The target is a HEPN domain-containing protein from Sulfolobaceae.

Target sequence: MDKSLVAAEYLLRARRTLKEAQIAFEDGDLYYTVIRTLDTVENLAKVLLSLRDVFKYDLFWNTALFLNDGSMLEKKLRDLEYRLIPITLINESSLKTPTVVIRNKEAEMLVDEISKILEEVEKIYDEFHD

Starting binder sequence: GIEIGKKLVKLFAPLPRAEAGEILAKTLRIIEPKIAQKILNSVKAYFKEKGLTEEYKDFIDKLEQAVKENQ

Co-folded model of the target and the binder:
Amino acid sequence: MDKSLVAAEYLLRARRTLKEAQIAFEDGDLYYTVIRTLDTVENLAKVLLSLRDVFKYDLFWNTALFLNDGSMLEKKLRDLEYRLIPITLINESSLKTPTVVIRNKEAEMLVDEISKILEEVEKIYDEFHD
Amino acid sequence: GIEIGKKLVKLFAPLPRAEAGEILAKTLRIIEPKIAQKILNSVKAYFKEKGLTEEYKDFIDKLEQAVKENQ
């Protein structure tokens, strides 16, 4: 498995899902903002794991659990994944119409947080390949 | 019911209990207050059903504080 090619693929996916989260937020779709933010977290976790030749993450719903090397960035991703998955579980458990469970301000802060984390992951990816 | 409480406790099972409590508390602070209360009640009901309420007292206390702060 070529770790650089796999990592590059997930970085591209992360940029796409971040864009989708930003668009969802601008459209006022706060639930999809959360969903696409969570997708971005998982894509970014896969970048970091792939650069370390760790590829087991495709087996599980909480990919960032495998981030355990003590990096502050990886702790941020793991914390964020564990903060966001419960929100999806709450909405999936409703048999009625989906309920927005997060305030507009909180959704905006989530997008800002993951945007900054993406920038940090991009630096790591670039430095790894310099 | 206990359904969502059971799912959340299982989700957080791989994490150390203190870390799990801190993170779930963060979620309870940012979601709609009535929903946060329902989640807390579901988690407490699950622990009561399993006879684990006393063992998880500190965990439950963190969640209760988070719901209170969300008000």

Every structure and binding outcome described here comes from computation, and none has been measured.

The predicted binding outcome for L11V with F12W, taking the starting binder as the parent sequence, is a large loss. In the parent, both residues lie on helix 1 against the target's Y82 and P86, and L11 also reaches its I85. The mutant cannot be placed reliably on the target. Shortening one side chain while enlarging its neighbor may spoil the fit, though their effects cannot be separated.

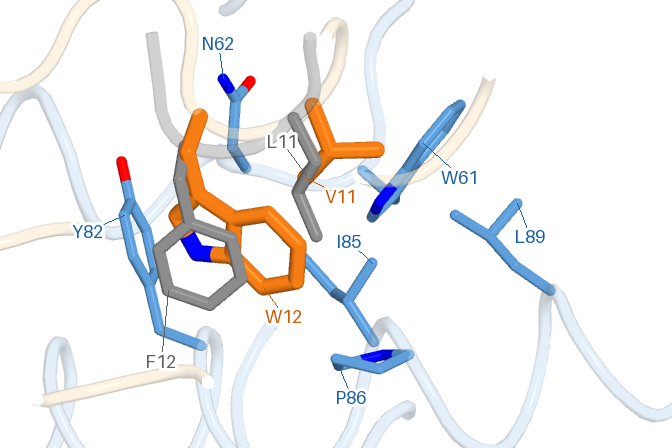
L11V and F12W near target Y82, I85 and P86, with old side chains in gray, new ones in orange and target residues in blue. Each close-up shows one of several predicted models, with close polar atoms joined by dashes; some don't hold up in repeat predictions, and the text doesn't count them.

For I31E with I35L, the prediction is a large loss of affinity. The binder's loop residue I31 rests on target I87 and V101, and I35, in helix 3, shares V101. No dependable binding mode emerges for the mutant. Leucine keeps the hydrocarbon character, whereas glutamate brings a charge to a nonpolar surface, a plausible source of trouble.

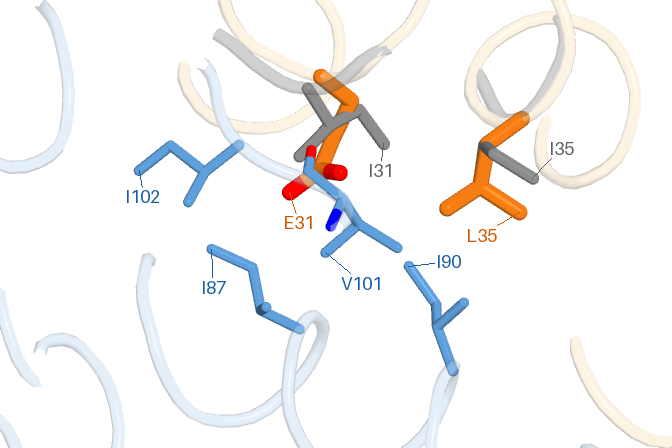
I31E and I35L, laid onto the parent's pose, near target I87, I90 and V101.

By the model's reckoning, the K7L and R29H mutant is a weaker binder than the parent sequence. K7, on helix 1, only grazes target S93, while R29, on helix 2, hydrogen-bonds through its backbone to target R103. The mutant's placement is uncertain, and since histidine offers the same backbone, these contacts do not explain the loss.

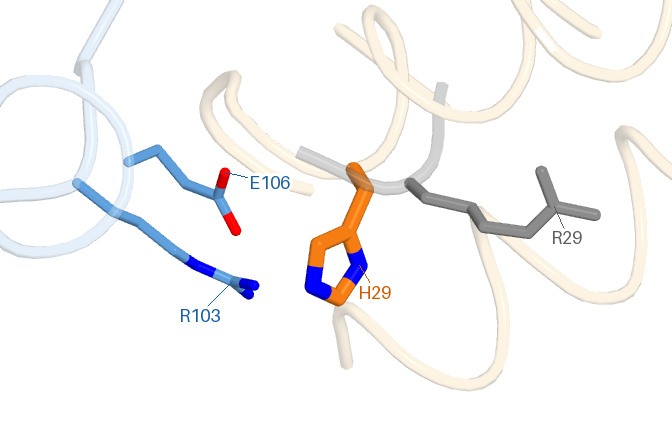
R29H near target R103 and E106.

The computed verdict on P16Q with I30N is sharply reduced binding, without a trustworthy complex. The binder's P16 sits in a loop with no lasting target contact, while its I30 leans on target E106. Asparagine may offer too little nonpolar surface at the end of helix 2, and removing the proline may loosen the loop.

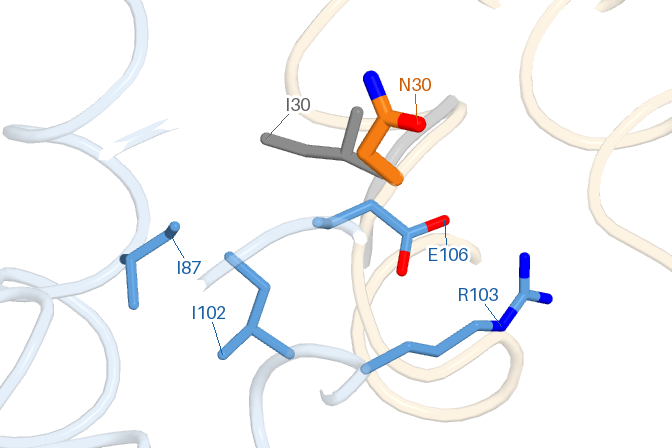
I30N near target I87, R103 and E106.

F12A with E32Q yields a binder predicted to grip the target less firmly than the parent, in no well-defined position. Alanine removes the ring that covers target Y82 and P86. The binder's loop residue E32 pairs backbone to backbone with target V101, which glutamine could also do, so the missing ring is the likelier cause.

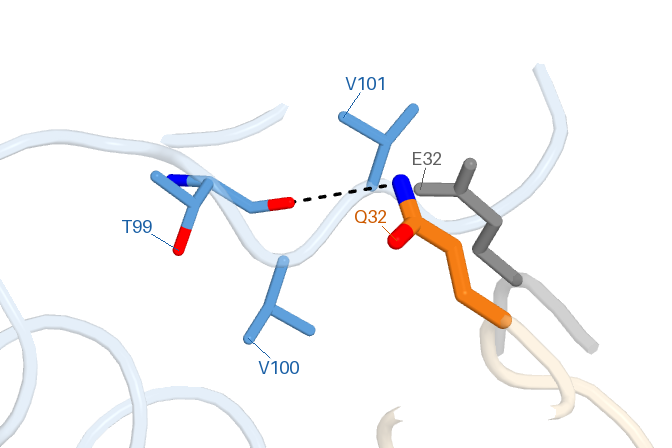
E32Q near target T99, V100 and V101.

Introduced together, L11A and I23K are a predicted setback for binding. The binder's L11 and I23 meet target Y82 from different helices, and I23 also lies along target D79 and R83. The mutant finds no convincing arrangement. Alanine probably leaves a gap, while lysine trades compact packing for a charge beside an arginine.

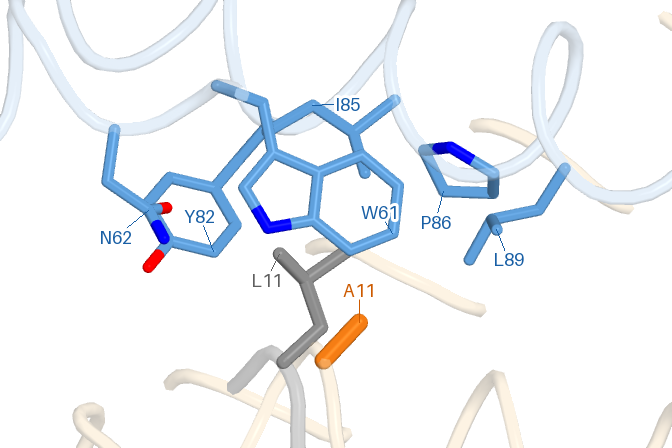
L11A near target Y82, I85 and P86.

The modelled outcome for P14E with N70Q, relative to the parent sequence, is a loss. P14 closes helix 1 against target L65, and N70, on helix 4, hydrogen-bonds to target R103. Glutamate may suit a leucine neighbor poorly, and the longer glutamine may misplace the hydrogen bond, but the mutant's docking is too uncertain to tell.

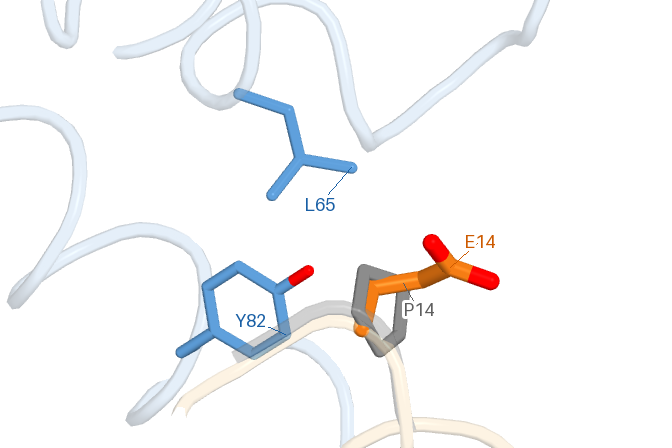
P14E near target L65 and Y82.

For L8Q with E32F, a large loss of affinity is predicted, and the complex is left unresolved. The binder's L8 sits on target P86, a nonpolar ring with little to offer an amide. Phenylalanine at binder position 32 may also disturb the backbone pairing with target V101.

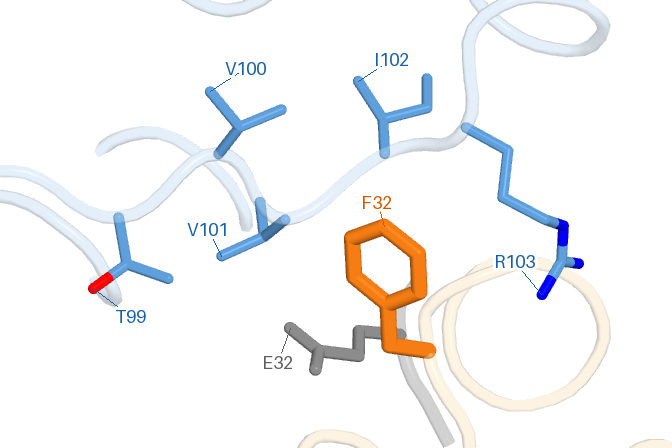
E32F, laid onto the parent's pose, near target V100, V101 and R103.

In the model, the L8I and I39V mutant is a stronger binder than the parent. Residue 8 gives up target P86 and only brushes target I90, while V39, in helix 3, keeps the contact with I90 that isoleucine made. The binder's T27 gains packing against target I87. These conservative changes may let the helices settle differently, though neither can be credited alone. The mutant becomes the parent sequence.

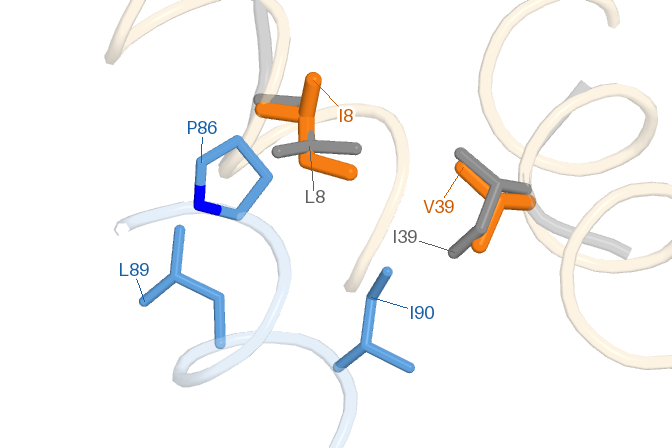
L8I and I39V near target P86, L89 and I90.

The predicted verdict on I23F with R29D is greatly reduced binding, with no credible placement on the target. A rigid ring may not fit where the binder's I23 nestles among target D79, Y82 and R83. Aspartate at binder position 29 reverses a charge near target E106 and is also a poor helix former.

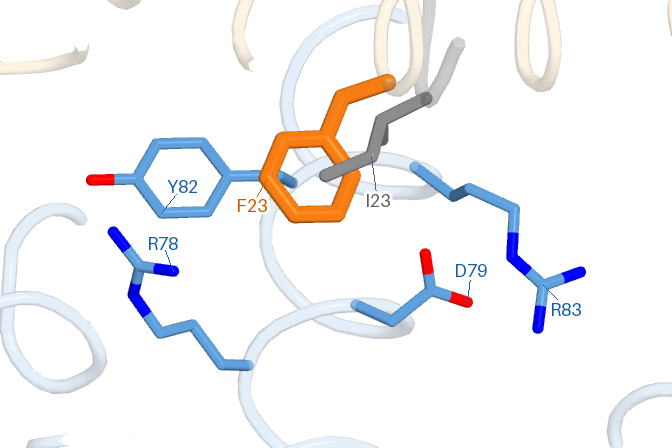
I23F near target D79, Y82 and R83.

P14K with L15F yields a binder expected to hold the target far less firmly than the parent. Yet K14 still meets target L65, and F15, in the following loop, still meets target Y82. The binder's L24 and T27 gain contact with target P86, while its I23 loses target R83. This suggests a shift of helix 2, but hardly accounts for so large a loss.

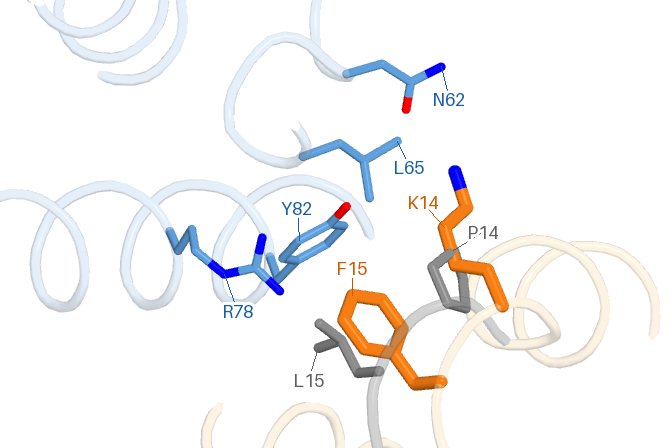
P14K and L15F near target L65, R78 and Y82.

Introduced into the parent, I23W and K26Y are a severe setback for predicted binding, leaving the binder's position in doubt. Tyrosine cannot keep the salt bridge from binder K26 to target D79, although it removes a positive charge close to target R83. Two bulky rings on this face of helix 2 probably crowd the target.

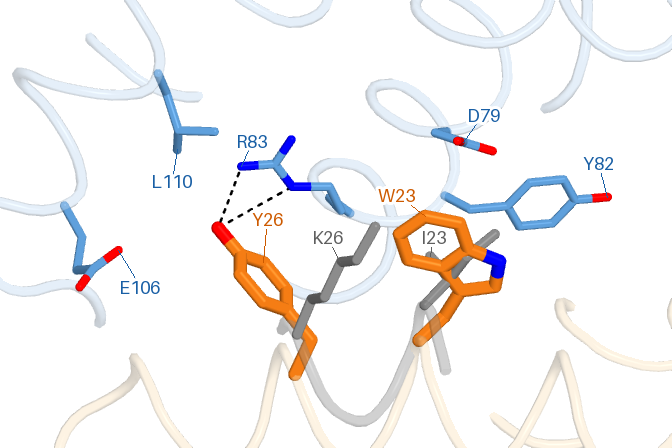
I23W and K26Y near target D79, Y82 and R83.

The computed outcome for P14G with I30M, compared with the parent sequence, is a large gain. Glycine lets go of target L65. M30 keeps target E106, adds packing on target R83 and forms a backbone-to-backbone hydrogen bond with target R103. The binder's I8 now rests on target P86, while its K26 loses the salt bridge to D79. Flexible, unbranched methionine plausibly fits along the hydrocarbon stems of these charged residues, though glycine may contribute too. Both mutations are carried forward.

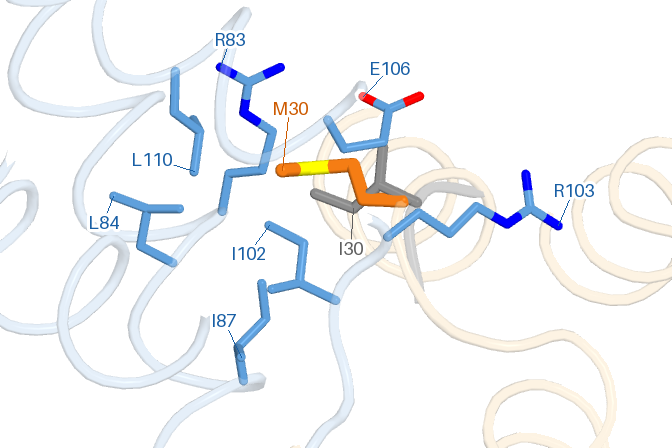
I30M near target R83, R103 and E106.

For I4E with I8L, the predicted outcome is a steep loss of affinity. On helix 1, residue 4 leaves target L89 and I90 for S93, and L8 spreads across target P86, L89 and I90. The binder's K26 regains its salt bridge and T27 meets target P86, but L11 loses target Y82, and I23 loses target D79 and R83. Glutamate may be avoiding the nonpolar patch and unsettling the packing farther along.

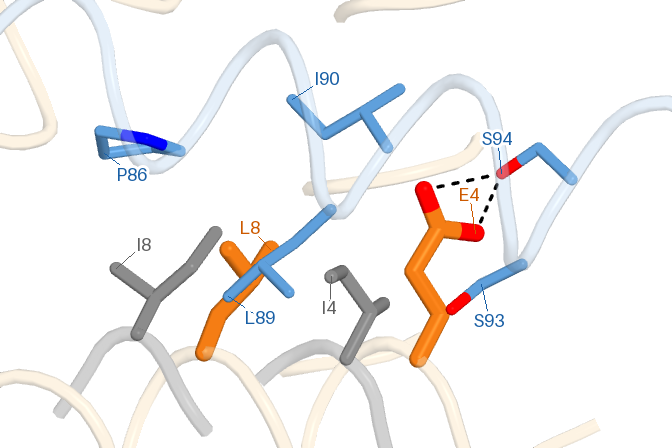
I4E and I8L near target P86, L89, I90 and S93.

As the model has it, the F12W and E32Q mutant binds about as well as the parent. W12 keeps target Y82 and P86 and adds I85, while Q32 preserves the backbone bond to target V101 and also packs against it. Elsewhere gains and losses mix: the binder's K26 recovers its salt bridge, for example, but its L11 loses target Y82. Both mutations are tolerated here, which points toward L11V and F12A in the earlier losses, although the parent has since changed. Neither is kept.

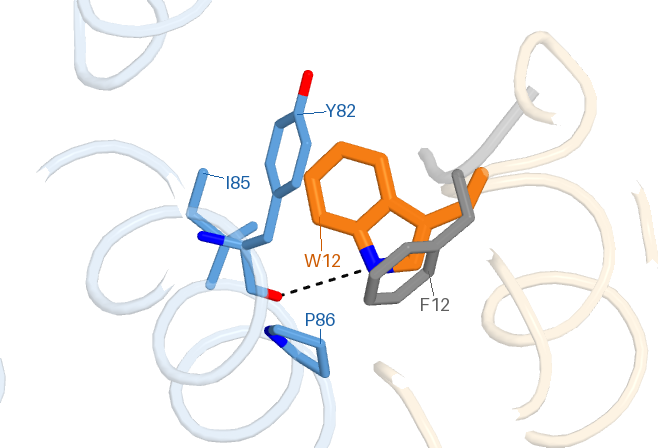
F12W near target Y82, I85 and P86.

The model's verdict on R29M with K34D is improved binding. R29 by now only skims target R103 and E106, whereas M29 makes a backbone hydrogen bond to R103. Binder position 34, in helix 3, has no steady target contact before or after. Losing positive charge near R103 could help, but histidine and aspartate at position 29 appeared in losing mutants, so methionine's liking for helices may matter too. An indirect effect of D34 is also possible. This becomes the parent sequence.

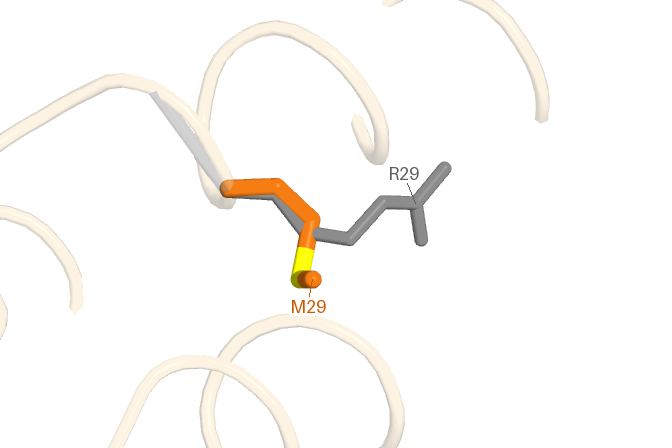
R29M, with no target residue close enough to be drawn.

T27G with I35E yields a binder with a looser predicted grip than the parent. The binder's T27 hydrogen-bonds to the backbone of target R83 and packs on target P86; glycine does neither, only grazing R83 and I87. E35 moves from target V101 to I90, and the binder's I31 also loses V101. New packing by binder L24 and M30 apparently cannot compensate.

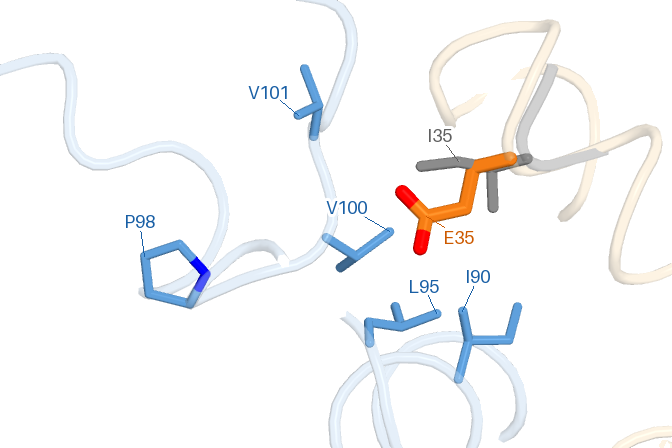
I35E near target I90, V100 and V101.

Introduced into this binder, K7D and L15A are a major setback for computed binding. Binder position 7 scarcely reaches target L89 with either side chain. L15, however, lies against target R78 and Y82, and alanine loses both. That lost packing is the more evident cause, despite added contacts from binder L24 and M30, though the charge reversal may contribute.

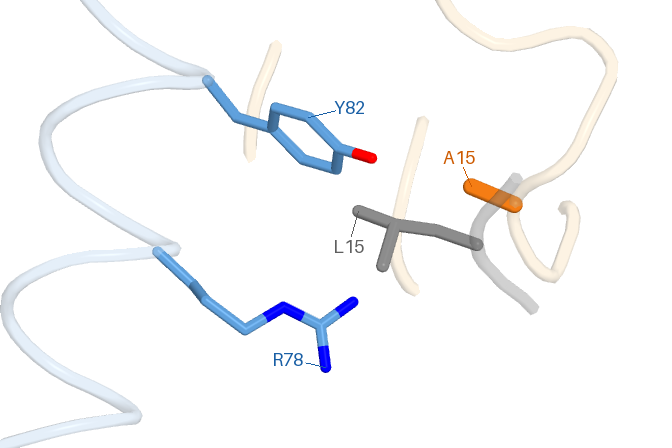
L15A near target R78 and Y82.

The predicted outcome for I4G with I8A, set against the parent sequence, is a large loss, with no reliable complex. The mutations strip helix 1 of the side chains that cover target P86, L89 and I90, probably leaving this nonpolar patch without a partner. Glycine may also weaken the helix.

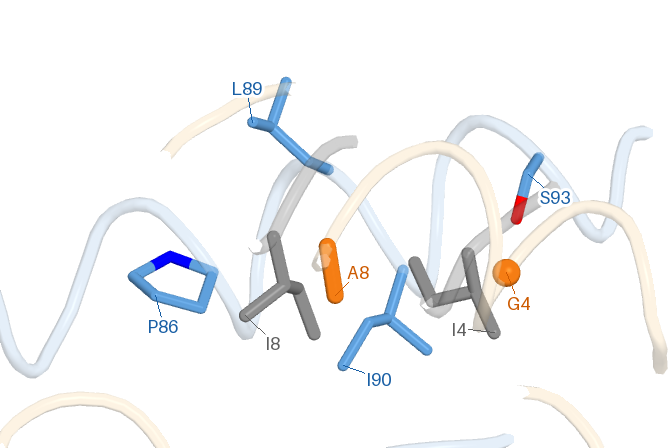
I4G and I8A near target P86, L89 and I90.

The best design carries L8I, P14G, R29M, I30M, K34D and I39V. It is predicted to bind far better than the starting binder, through a confidently modelled interface.

Final binder sequence: GIEIGKKIVKLFAGLPRAEAGEILAKTLMMIEPDIAQKVLNSVKAYFKEKGLTEEYKDFIDKLEQAVKENQ

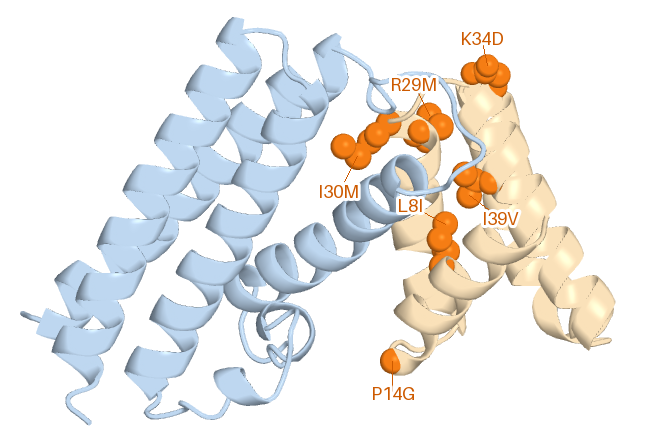
The final complex, with the target in pale blue, the binder in pale orange and side chains that differ from the start as orange spheres.

The predictions favor a binder that covers the target's Y82, I85, P86, L89 and I90 with well-fitted nonpolar side chains: isoleucine at binder positions 4, 8 and 23, leucine at 11 and 15, an aromatic ring at 12 and valine at 39. Isoleucines at 31 and 35 extend that cover to the target's I87 and V101.

Polar contacts border this packing. Binder T27 bonds to the backbone of target R83, E19 pairs with target K75 and R78, and N70 bonds to target R103. The binder's backbone at 29, 30 and 32 engages the target's V101 and R103 loop, with methionine favored at 29 and 30. Contact with target L65 and the salt bridge to target D79 appear dispensable.

Because the mutations come in pairs, these preferences remain inferences. The predictions argue against cutting the packing residues down to alanine or glycine, putting charged or polar groups at binder positions 4, 8, 23, 30, 31 or 35, and placing bulky rings at 15 or 23.